# Side-chain requirements of a nanobody against a prismane/CO dehydrogenase family protein

A binder that covers exposed backbone and charged side chains must compensate for the water it displaces, while also fitting any hydrophobic surface nearby. The site considered here, on a bacterial prismane/CO dehydrogenase family protein, poses both problems: a cysteine-bearing turn and acidic residues lie beside aliphatic and aromatic side chains.

The target sequence, possibly a single domain of the protein, is: MHEGCSGSFQDGKQIVEKLRMMGFSNQTMPIPLFITCECGKTFEMVTFEDRCENCGMVYGVTPCHAFDPINVMAAGINYK

The starting nanobody is: DVQLVESGGGLVQPGGSLRLSCAASGRTVSTYVMGWFRQAPGKAREFVVAITSDGIIIDAVSLEGRFTISRDNAKNTVYLQINSLRPEDTAVYYCASLRPGFAVQALERGYGLYWGQGTLVTVSS

A model of the two together, with the target as the first chain:
């Protein structure tokens, strides 16, 4: 099952807010992911919260799920 | 409220060409990731090609560029041009749109999508 991480986050805003609350947003992931944004730009995601350099879409992934790009979810363009 | 309606399927001869259409409602084809999938009899549904919101085209390498996606924003319609048809292209072709929030990798994996009903393409030998 889930190893202490919630697998129930269904939108990127919830994920990013959780990462910020826990202090993980700026932490470097052990292995970076290559993410293709909805705009089409592929960027290297290196922190648990990161953003598309083309359109400013903010993405997040929880540490337990950072092994697979399908777990990465968008919070919004320039999400604050 | 998102609806995708495919049309244009039919019987074609090997070597022929066909253009499929996907009329969308409930979302604008120019601002969302739109794509095409196909499902041959007894096989899993597979990714064919997609166009992103900025117009970047992502296609399945194994299909050798024979499948071209385009869109007509005035008609809110996406097209699939299929060239050099082969018997193994016989399948139900589905239009799809990526739900907001998913990275395009989810689309390629068949996740996070709105689906059309499909249109049958038969390539007779």
């Amino acid at each position: 099952m889930h190893e202490g991480c919630s697998g129930s986050f269904q939108d990127g805003k919830q994920i990013v807010e959780k990462l910020r609350m826990m202090g993980f947003s700026n932490q470097t992931m052990p292995i970076p992911l290559f993410i293709t944004c909805e705009c089409g730009k592929t960027f290297e995601m290196v922190t648990f919260e990161d953003r598309c350099e083309n359109c400013g879409m903010v993405y997040g992934v929880t540490p337990c799920h950072a092994f697979d790009p399908i777990n990465v979810m968008a919070a919004g363009i320039n999400y604050k | 409220d998102v609806q995708l309606v495919e049309s244009g399927g039919g019987l074609v001869q090997p070597g022929g060409s066909l253009r499929l259409s996907c009329a969308a409602s409930g979302r604008t084809v120019s601002t969302y990731v739109m794509g095409w999938f196909r499902q041959a009899p007894g096989k899993a549904r597979e990714f064919v090609v997609a166009i992103t919101s900025d117009g970047i085209i992502i296609d399945a390498v194994s299909l050798e560029g024979r499948f071209t996606i385009s869109r007509d924003n005035a008609k809110n319609t996406v097209y699939l041009q299929i060239n050099s048809l082969r018997p193994e292209d016989t399948a139900v072709y589905y239009c799809a749109s990526l739900r907001p929030g998913f990275a395009v990798q989810a689309l390629e994996r068949g996740y996070g999508l709105y689906w059309g009903q499909g249109t049958l393409v038969t390539v007779s030998s």

Numbering is sequential along each chain and follows no antibody scheme. All structures here are models, and every effect on binding is a prediction drawn from them, not a measurement. Each candidate makes one or more swaps in the nanobody and is compared with the reference, the best design up to that point.

## 1. T52I and S53R

In CDR2, T52 hydrogen-bonds to the backbone of target C39, and S53 to that of target E38. Swapping both is computed to be strongly unfavorable. No reliable binding pose emerges; lost hydroxyls or added bulk could be responsible.

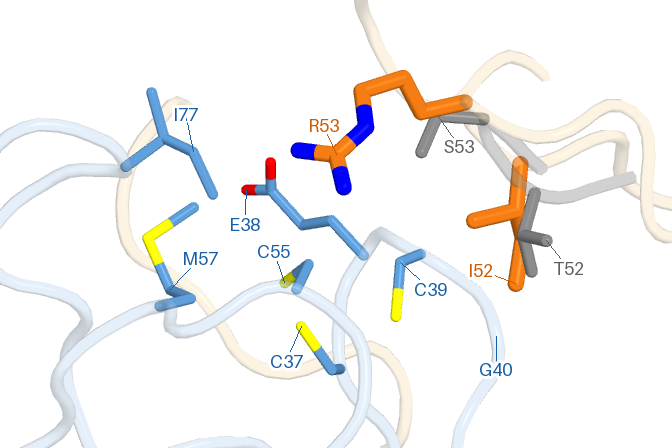
T52I and S53R near target E38, C39 and G40, with old side chains gray, new ones orange and target residues blue. Each close-up shows one of several predicted models, with close polar atoms joined by dashes; the description keeps to bonds found in a majority of the models.

## 2. V33I

This swap adds one carbon to CDR1 residue V33, which rests against target E38. The modelled interface deteriorates sharply. Isoleucine still touches that glutamate, but binder S53 loses its hydrogen bonds to it, suggesting that the extra bulk disturbs the seating of CDR2.

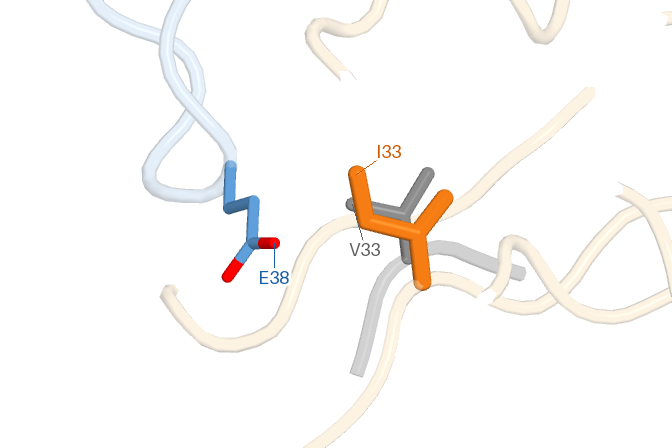
V33I beside target E38.

## 3. A103T

In CDR3, A103 only grazes target I35, T36, P69 and V72. Threonine is predicted to be beneficial, and this candidate becomes the reference. The new side chain packs against target Y59 and V72, probably filling space that alanine leaves open.

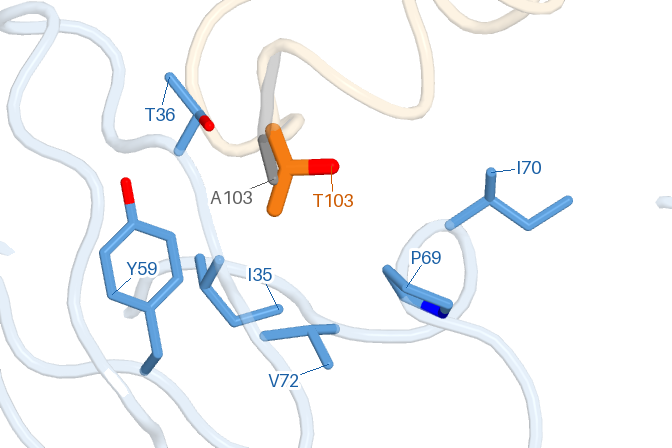
A103T among target I35, Y59, P69 and V72.

## 4. F102L and T103A

Leucine replaces CDR3 residue F102, which contacts target F9 and M73, while T103, against target Y59 and V72, reverts to alanine. The pair is predicted to be roughly neutral, and the reference stands. Leucine retains only target M73, and alanine again makes glancing contacts. The reduced packing does not explain the unchanged outcome.

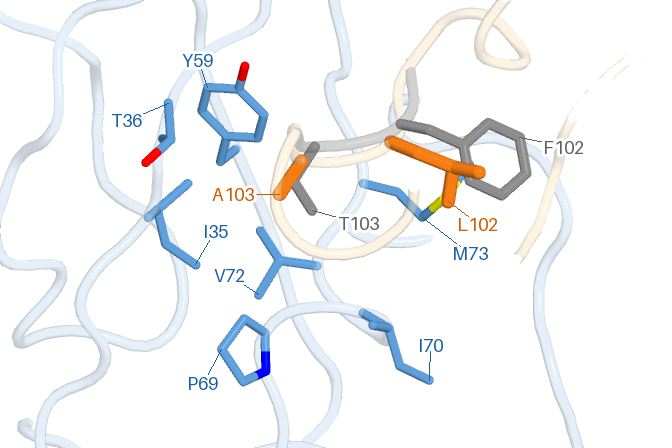
F102L and T103A near target Y59, V72 and M73.

## 5. D54T, A106T and Y111F

CDR2 residue D54 pairs its backbone with target C39 and hydrogen-bonds to target N54. In CDR3, A106 touches target I70, and Y111 touches target F9 and I70. By the model, this candidate is far less likely to bind. Its placement is uncertain, and no single swap can be blamed.

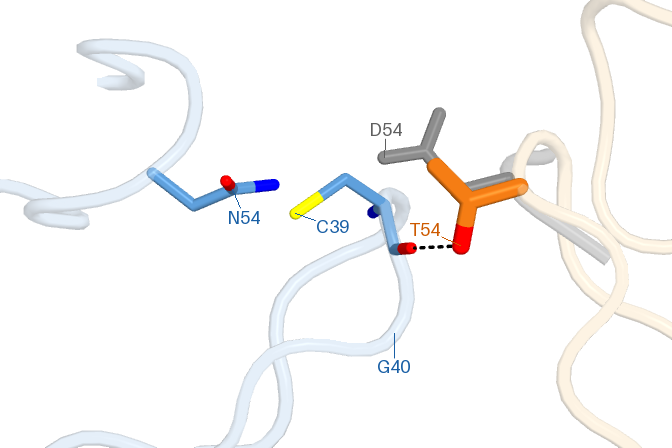
D54T beside target C39, G40 and N54.

## 6. G101L and Y111M

The backbone of CDR3 residue G101 hydrogen-bonds to target E38 and A74, while Y111 lies against target F9 and I70. These swaps are predicted to be highly deleterious. No dependable pose results. A side chain at position 101 may obstruct the close backbone approach, although methionine could also contribute.

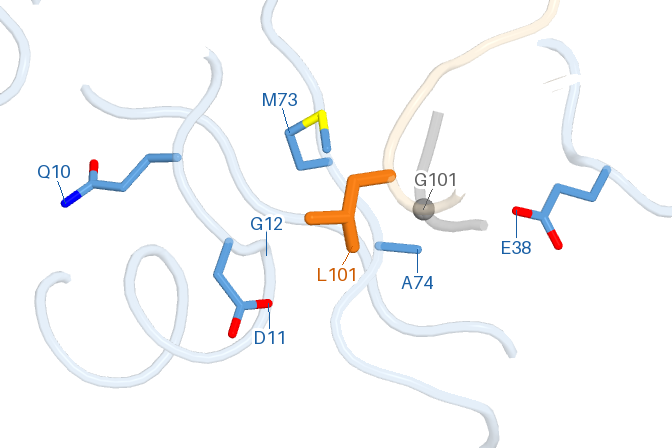
G101L, laid onto the earlier design's pose, near target E38, M73 and A74.

## 7. R99S and G101R

Serine replaces CDR3 residue R99, which brushes target E38, and arginine replaces the glycine bonded to target E38 and A74. The combination is computed to be very unfavorable. The complex is poorly defined, again consistent with a need for glycine's small size or flexibility.

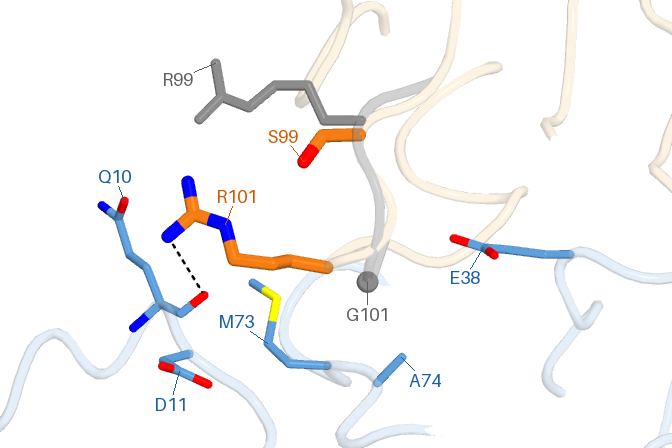
R99S and G101R near target D11, E38 and A74.

## 8. D54N, G101L and F102Y

These swaps alter D54 at target C39 and N54, G101 at target E38 and A74, and F102 at target F9 and M73. Binding becomes much less likely, by the model, and no convincing pose remains. G101L is the least conservative swap and a plausible cause, but it is not isolated.

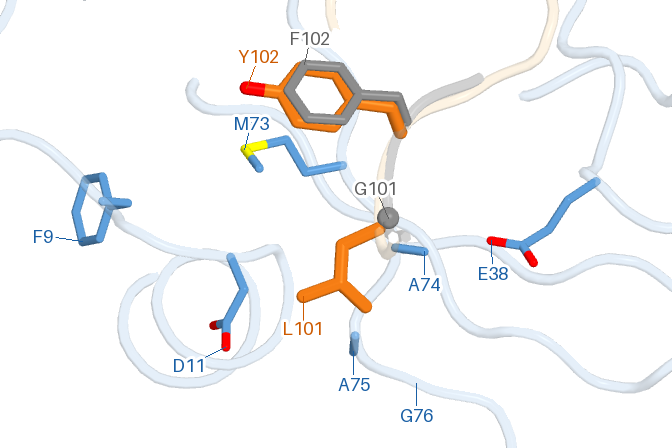
G101L and F102Y near target F9, E38, M73 and A74.

## 9. Y111K

Lysine replaces the binder's aromatic ring against target F9 and I70. The swap is predicted to be deleterious. K111 loses the phenylalanine contact and scarcely reaches the isoleucine, suggesting that a flexible, charged chain covers this hydrophobic patch poorly.

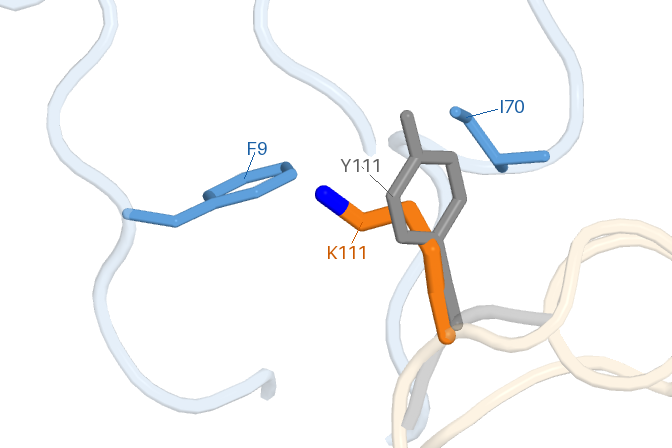
Y111K beside target F9 and I70.

## 10. T28S and S53L

T28 in CDR1 has no persistent target contact, whereas S53 bonds to the backbone of target E38 through both its hydroxyl and its main chain. The modelled interface improves, and both swaps enter the reference. L53 keeps the main-chain bond and packs against the glutamate, while S28 still makes no lasting contact. Leucine packing is the likelier explanation, though neither swap is tested alone.

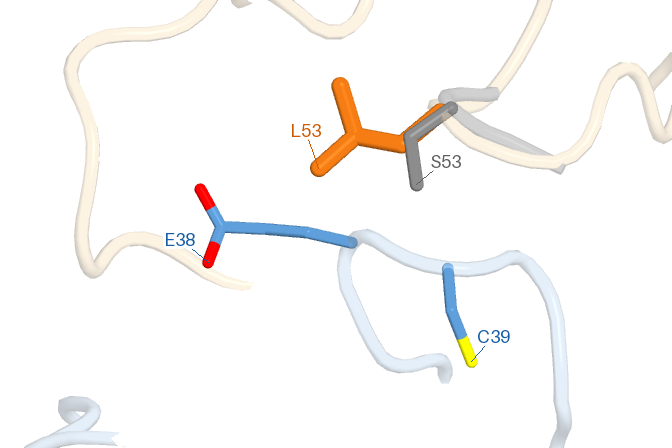
S53L beside target E38 and C39.

## 11. D54N, G101N and T103S

In the reference, D54 bonds to target C39 and N54, G101 bonds to target E38 and A74, and T103 contacts target I35, Y59 and V72. Replacing them is computed to be severely unfavorable. With no trustworthy pose, the cause is uncertain, but loss of glycine is again suspect.

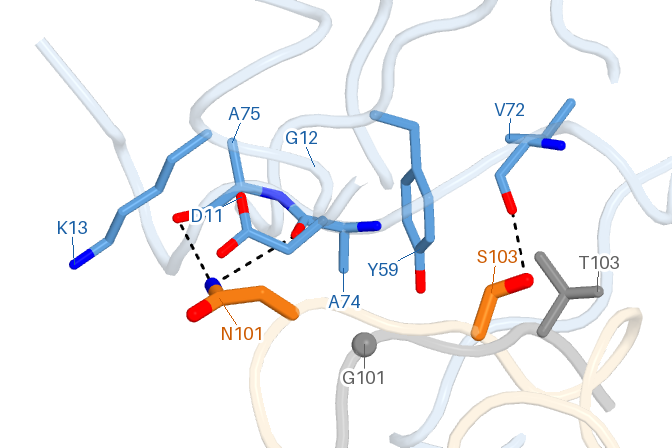
G101N and T103S near target Y59, V72 and A74.

## 12. D54R and Y111M

This candidate reverses the charge of D54, which bonds to target C39 and N54, and replaces Y111, now resting on target I70 alone. The modelled interface deteriorates greatly. R54 touches the cysteine without the former hydrogen bonds, and M111 only skims the isoleucine. Either loss may matter.

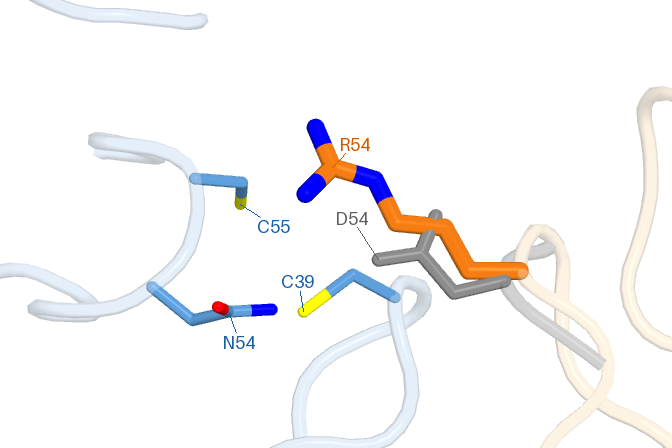
D54R beside target C39, N54 and C55.

## 13. P100V, A106L and Y111R

Within CDR3, P100 lightly touches target E38, while A106 and Y111 both meet target I70. The swaps are predicted to be strongly deleterious. The nanobody cannot be placed reliably; a looser loop, crowding or charge near a hydrophobic surface could each contribute.

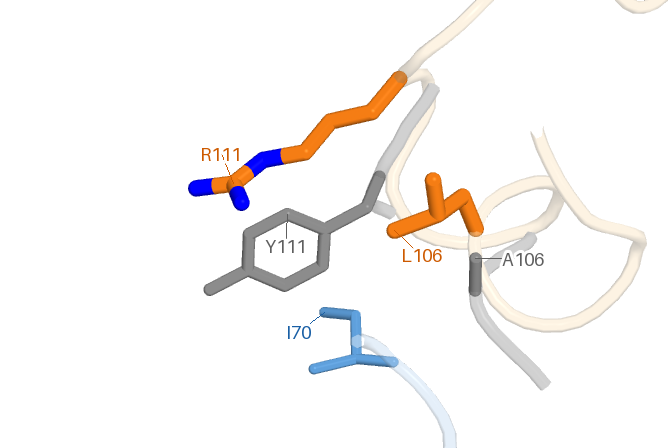
A106L and Y111R around target I70.

## 14. D54K, P100S and F102V

Before these swaps, D54 bonds to target C39 and N54, P100 grazes target E38, and F102 contacts target M73. The model makes this candidate far less likely to bind. S100 makes only light contacts, V102 still meets the methionine, and binder T103 gains a hydrogen bond to the backbone of target P69. K54, however, keeps only its packing against the cysteine, so its lost hydrogen bonds may outweigh that gain.

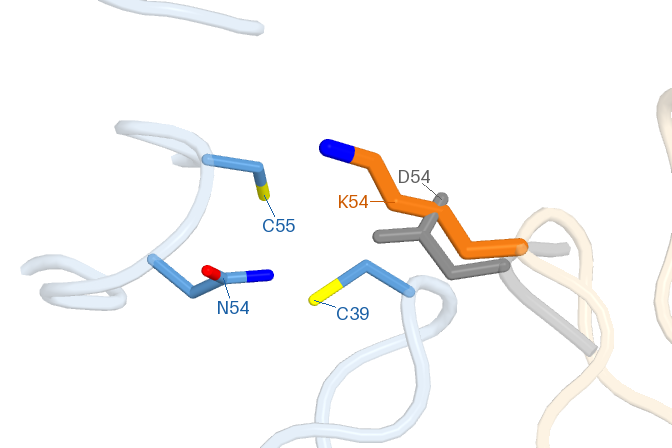
D54K beside target C39, N54 and C55.

## 15. A106W

Tryptophan replaces the binder alanine whose methyl group sits against target I70. This single swap is computed to be highly unfavorable. No credible pose survives, most simply because the indole is too large for the space.

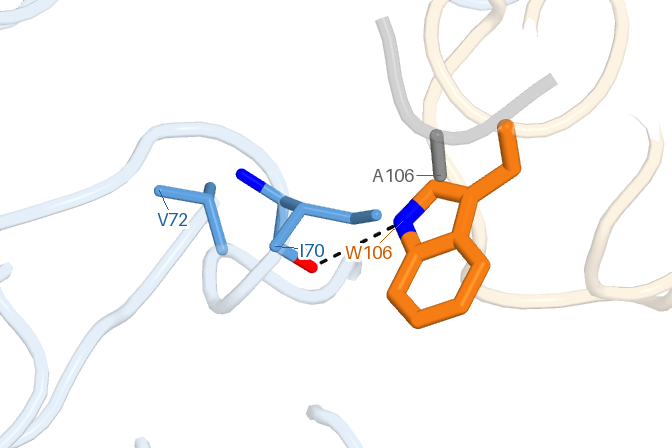
A106W near target I70 and V72.

## 16. Q105L and Y111S

CDR3 residue Q105 hydrogen-bonds to the backbone of target F34 and T36 and to the latter's side chain, and packs against target I35, T36 and P69. Binder Y111 contacts target I70. With both swapped, the modelled interface deteriorates markedly. L105 touches target P69 and I70, while S111 hardly reaches that isoleucine and binder A106 loses it. Leucine's inability to satisfy the strand's polar groups is a likely factor.

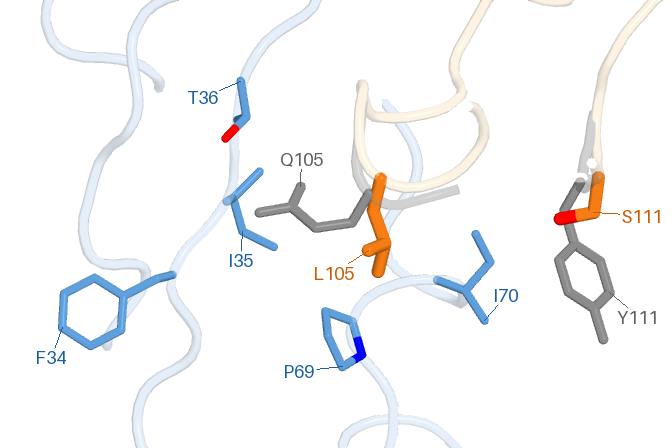
Q105L and Y111S near target F34, T36, P69 and I70.

## 17. D54V, R99K and Y111N

These swaps affect D54, bonded to target C39 and N54, R99, just reaching target E38, and Y111, against target I70. Together they are predicted to be severely deleterious. The pose is unresolved, although valine's lack of a polar group offers one possible reason.

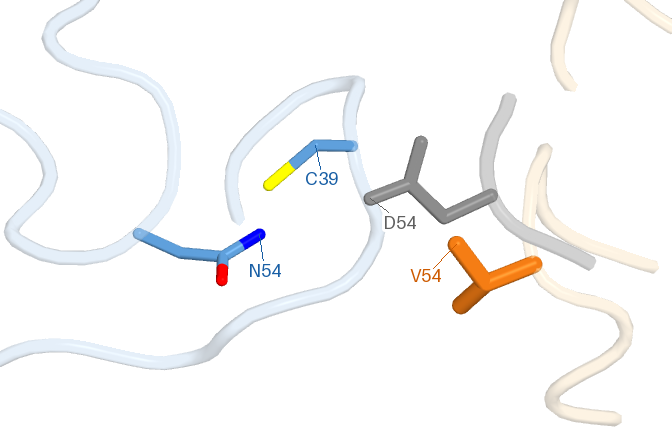
D54V beside target C39 and N54.

## 18. D54Q, Q105N and Y111I

Here the swaps fall on D54 at target C39 and N54, Q105 along target F34 to T36 and P69, and Y111 at target I70. The combination is computed to be favorable and becomes the reference. Q54 preserves the aspartate's contacts. N105 keeps the backbone bonds to target F34 and T36 but packs only against target P69, and I111 contacts target F9 instead of I70. Retaining polar groups at the hydrogen-bonding sites and a hydrophobic group at the patch may explain why the swaps are tolerated, but the contacts do not identify the source of the gain.

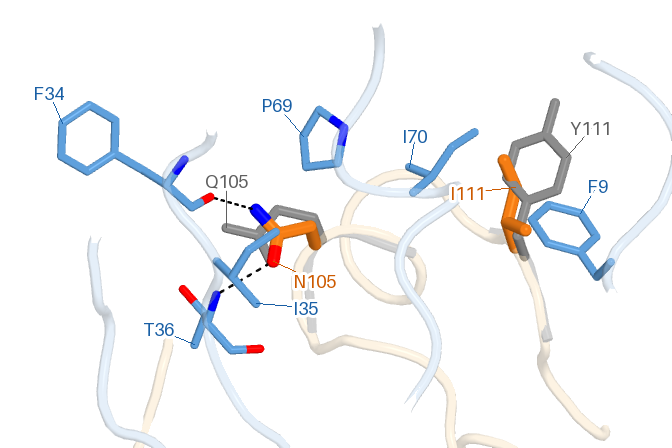
Q105N and Y111I near target F9, F34, T36, P69 and I70.

## 19. Q54Y

Tyrosine replaces the binder glutamine bonded to target C39 and N54. By the model, this candidate is less likely to bind. Y54 retains only packing against the cysteine, and binder L53 and G101 lose their hydrogen bonds to target E38. The ring probably shifts the nanobody's seating on the turn.

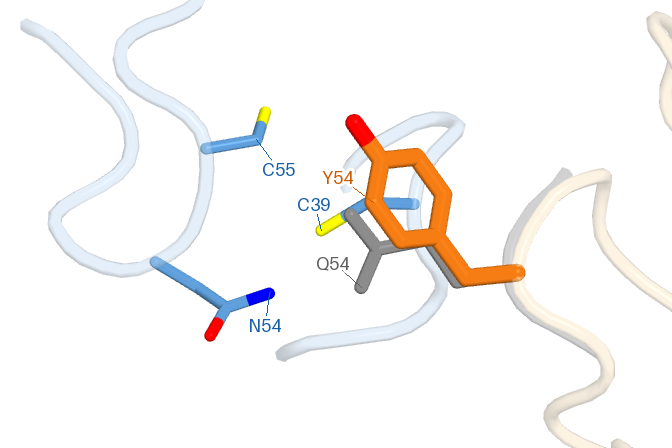
Q54Y beside target C39, N54 and C55.

## What the target asks of a binder

Candidate 18 is the best design overall and, by the model, far more likely to bind than the start. It carries T28S, S53L, D54Q, A103T, Q105N and Y111I.

Its sequence is: DVQLVESGGGLVQPGGSLRLSCAASGRSVSTYVMGWFRQAPGKAREFVVAITLQGIIIDAVSLEGRFTISRDNAKNTVYLQINSLRPEDTAVYYCASLRPGFTVNALERGIGLYWGQGTLVTVSS

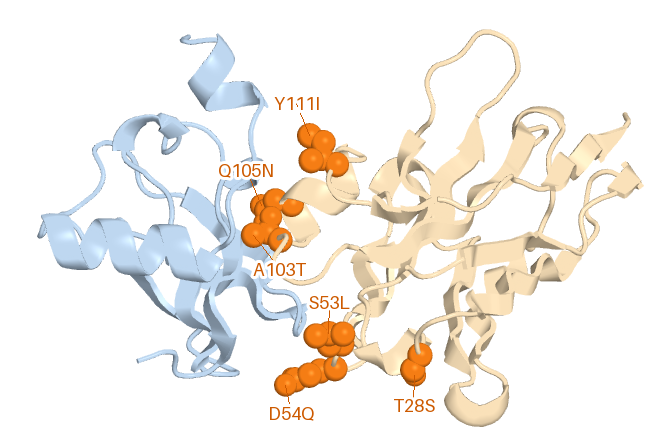
The final complex, with the target pale blue, the binder pale orange and side chains that differ from the start as orange spheres.

The predictions favor a binder that satisfies the target's exposed backbone. CDR2 holds the turn at target E38 to G40 through T52, L53, I56 and a residue at position 54, aspartate or glutamine, that hydrogen-bonds to target N54. In CDR3, G101 approaches target E38 and A74, V104 pairs with target T36, and an amide at position 105 bonds to the backbone of target F34 and T36.

Around this polar core, the predictions favor closely fitted packing: V33 against target E38, threonine at 103 against target Y59 and V72, alanine at 106 against target I70, and hydrophobic side chains at 102 and 111 over target M73, F9 and I70. Binder R109 forms a salt bridge with target D68, although, like I56 and V104, it is never varied.

Single swaps argue against extra bulk at binder positions 33 and 106, tyrosine at 54 and lysine at 111. With less certainty, because the evidence comes from combined swaps, the predictions also disfavor positive charge at 54, loss of the amide at 105 and replacement of the glycine at 101.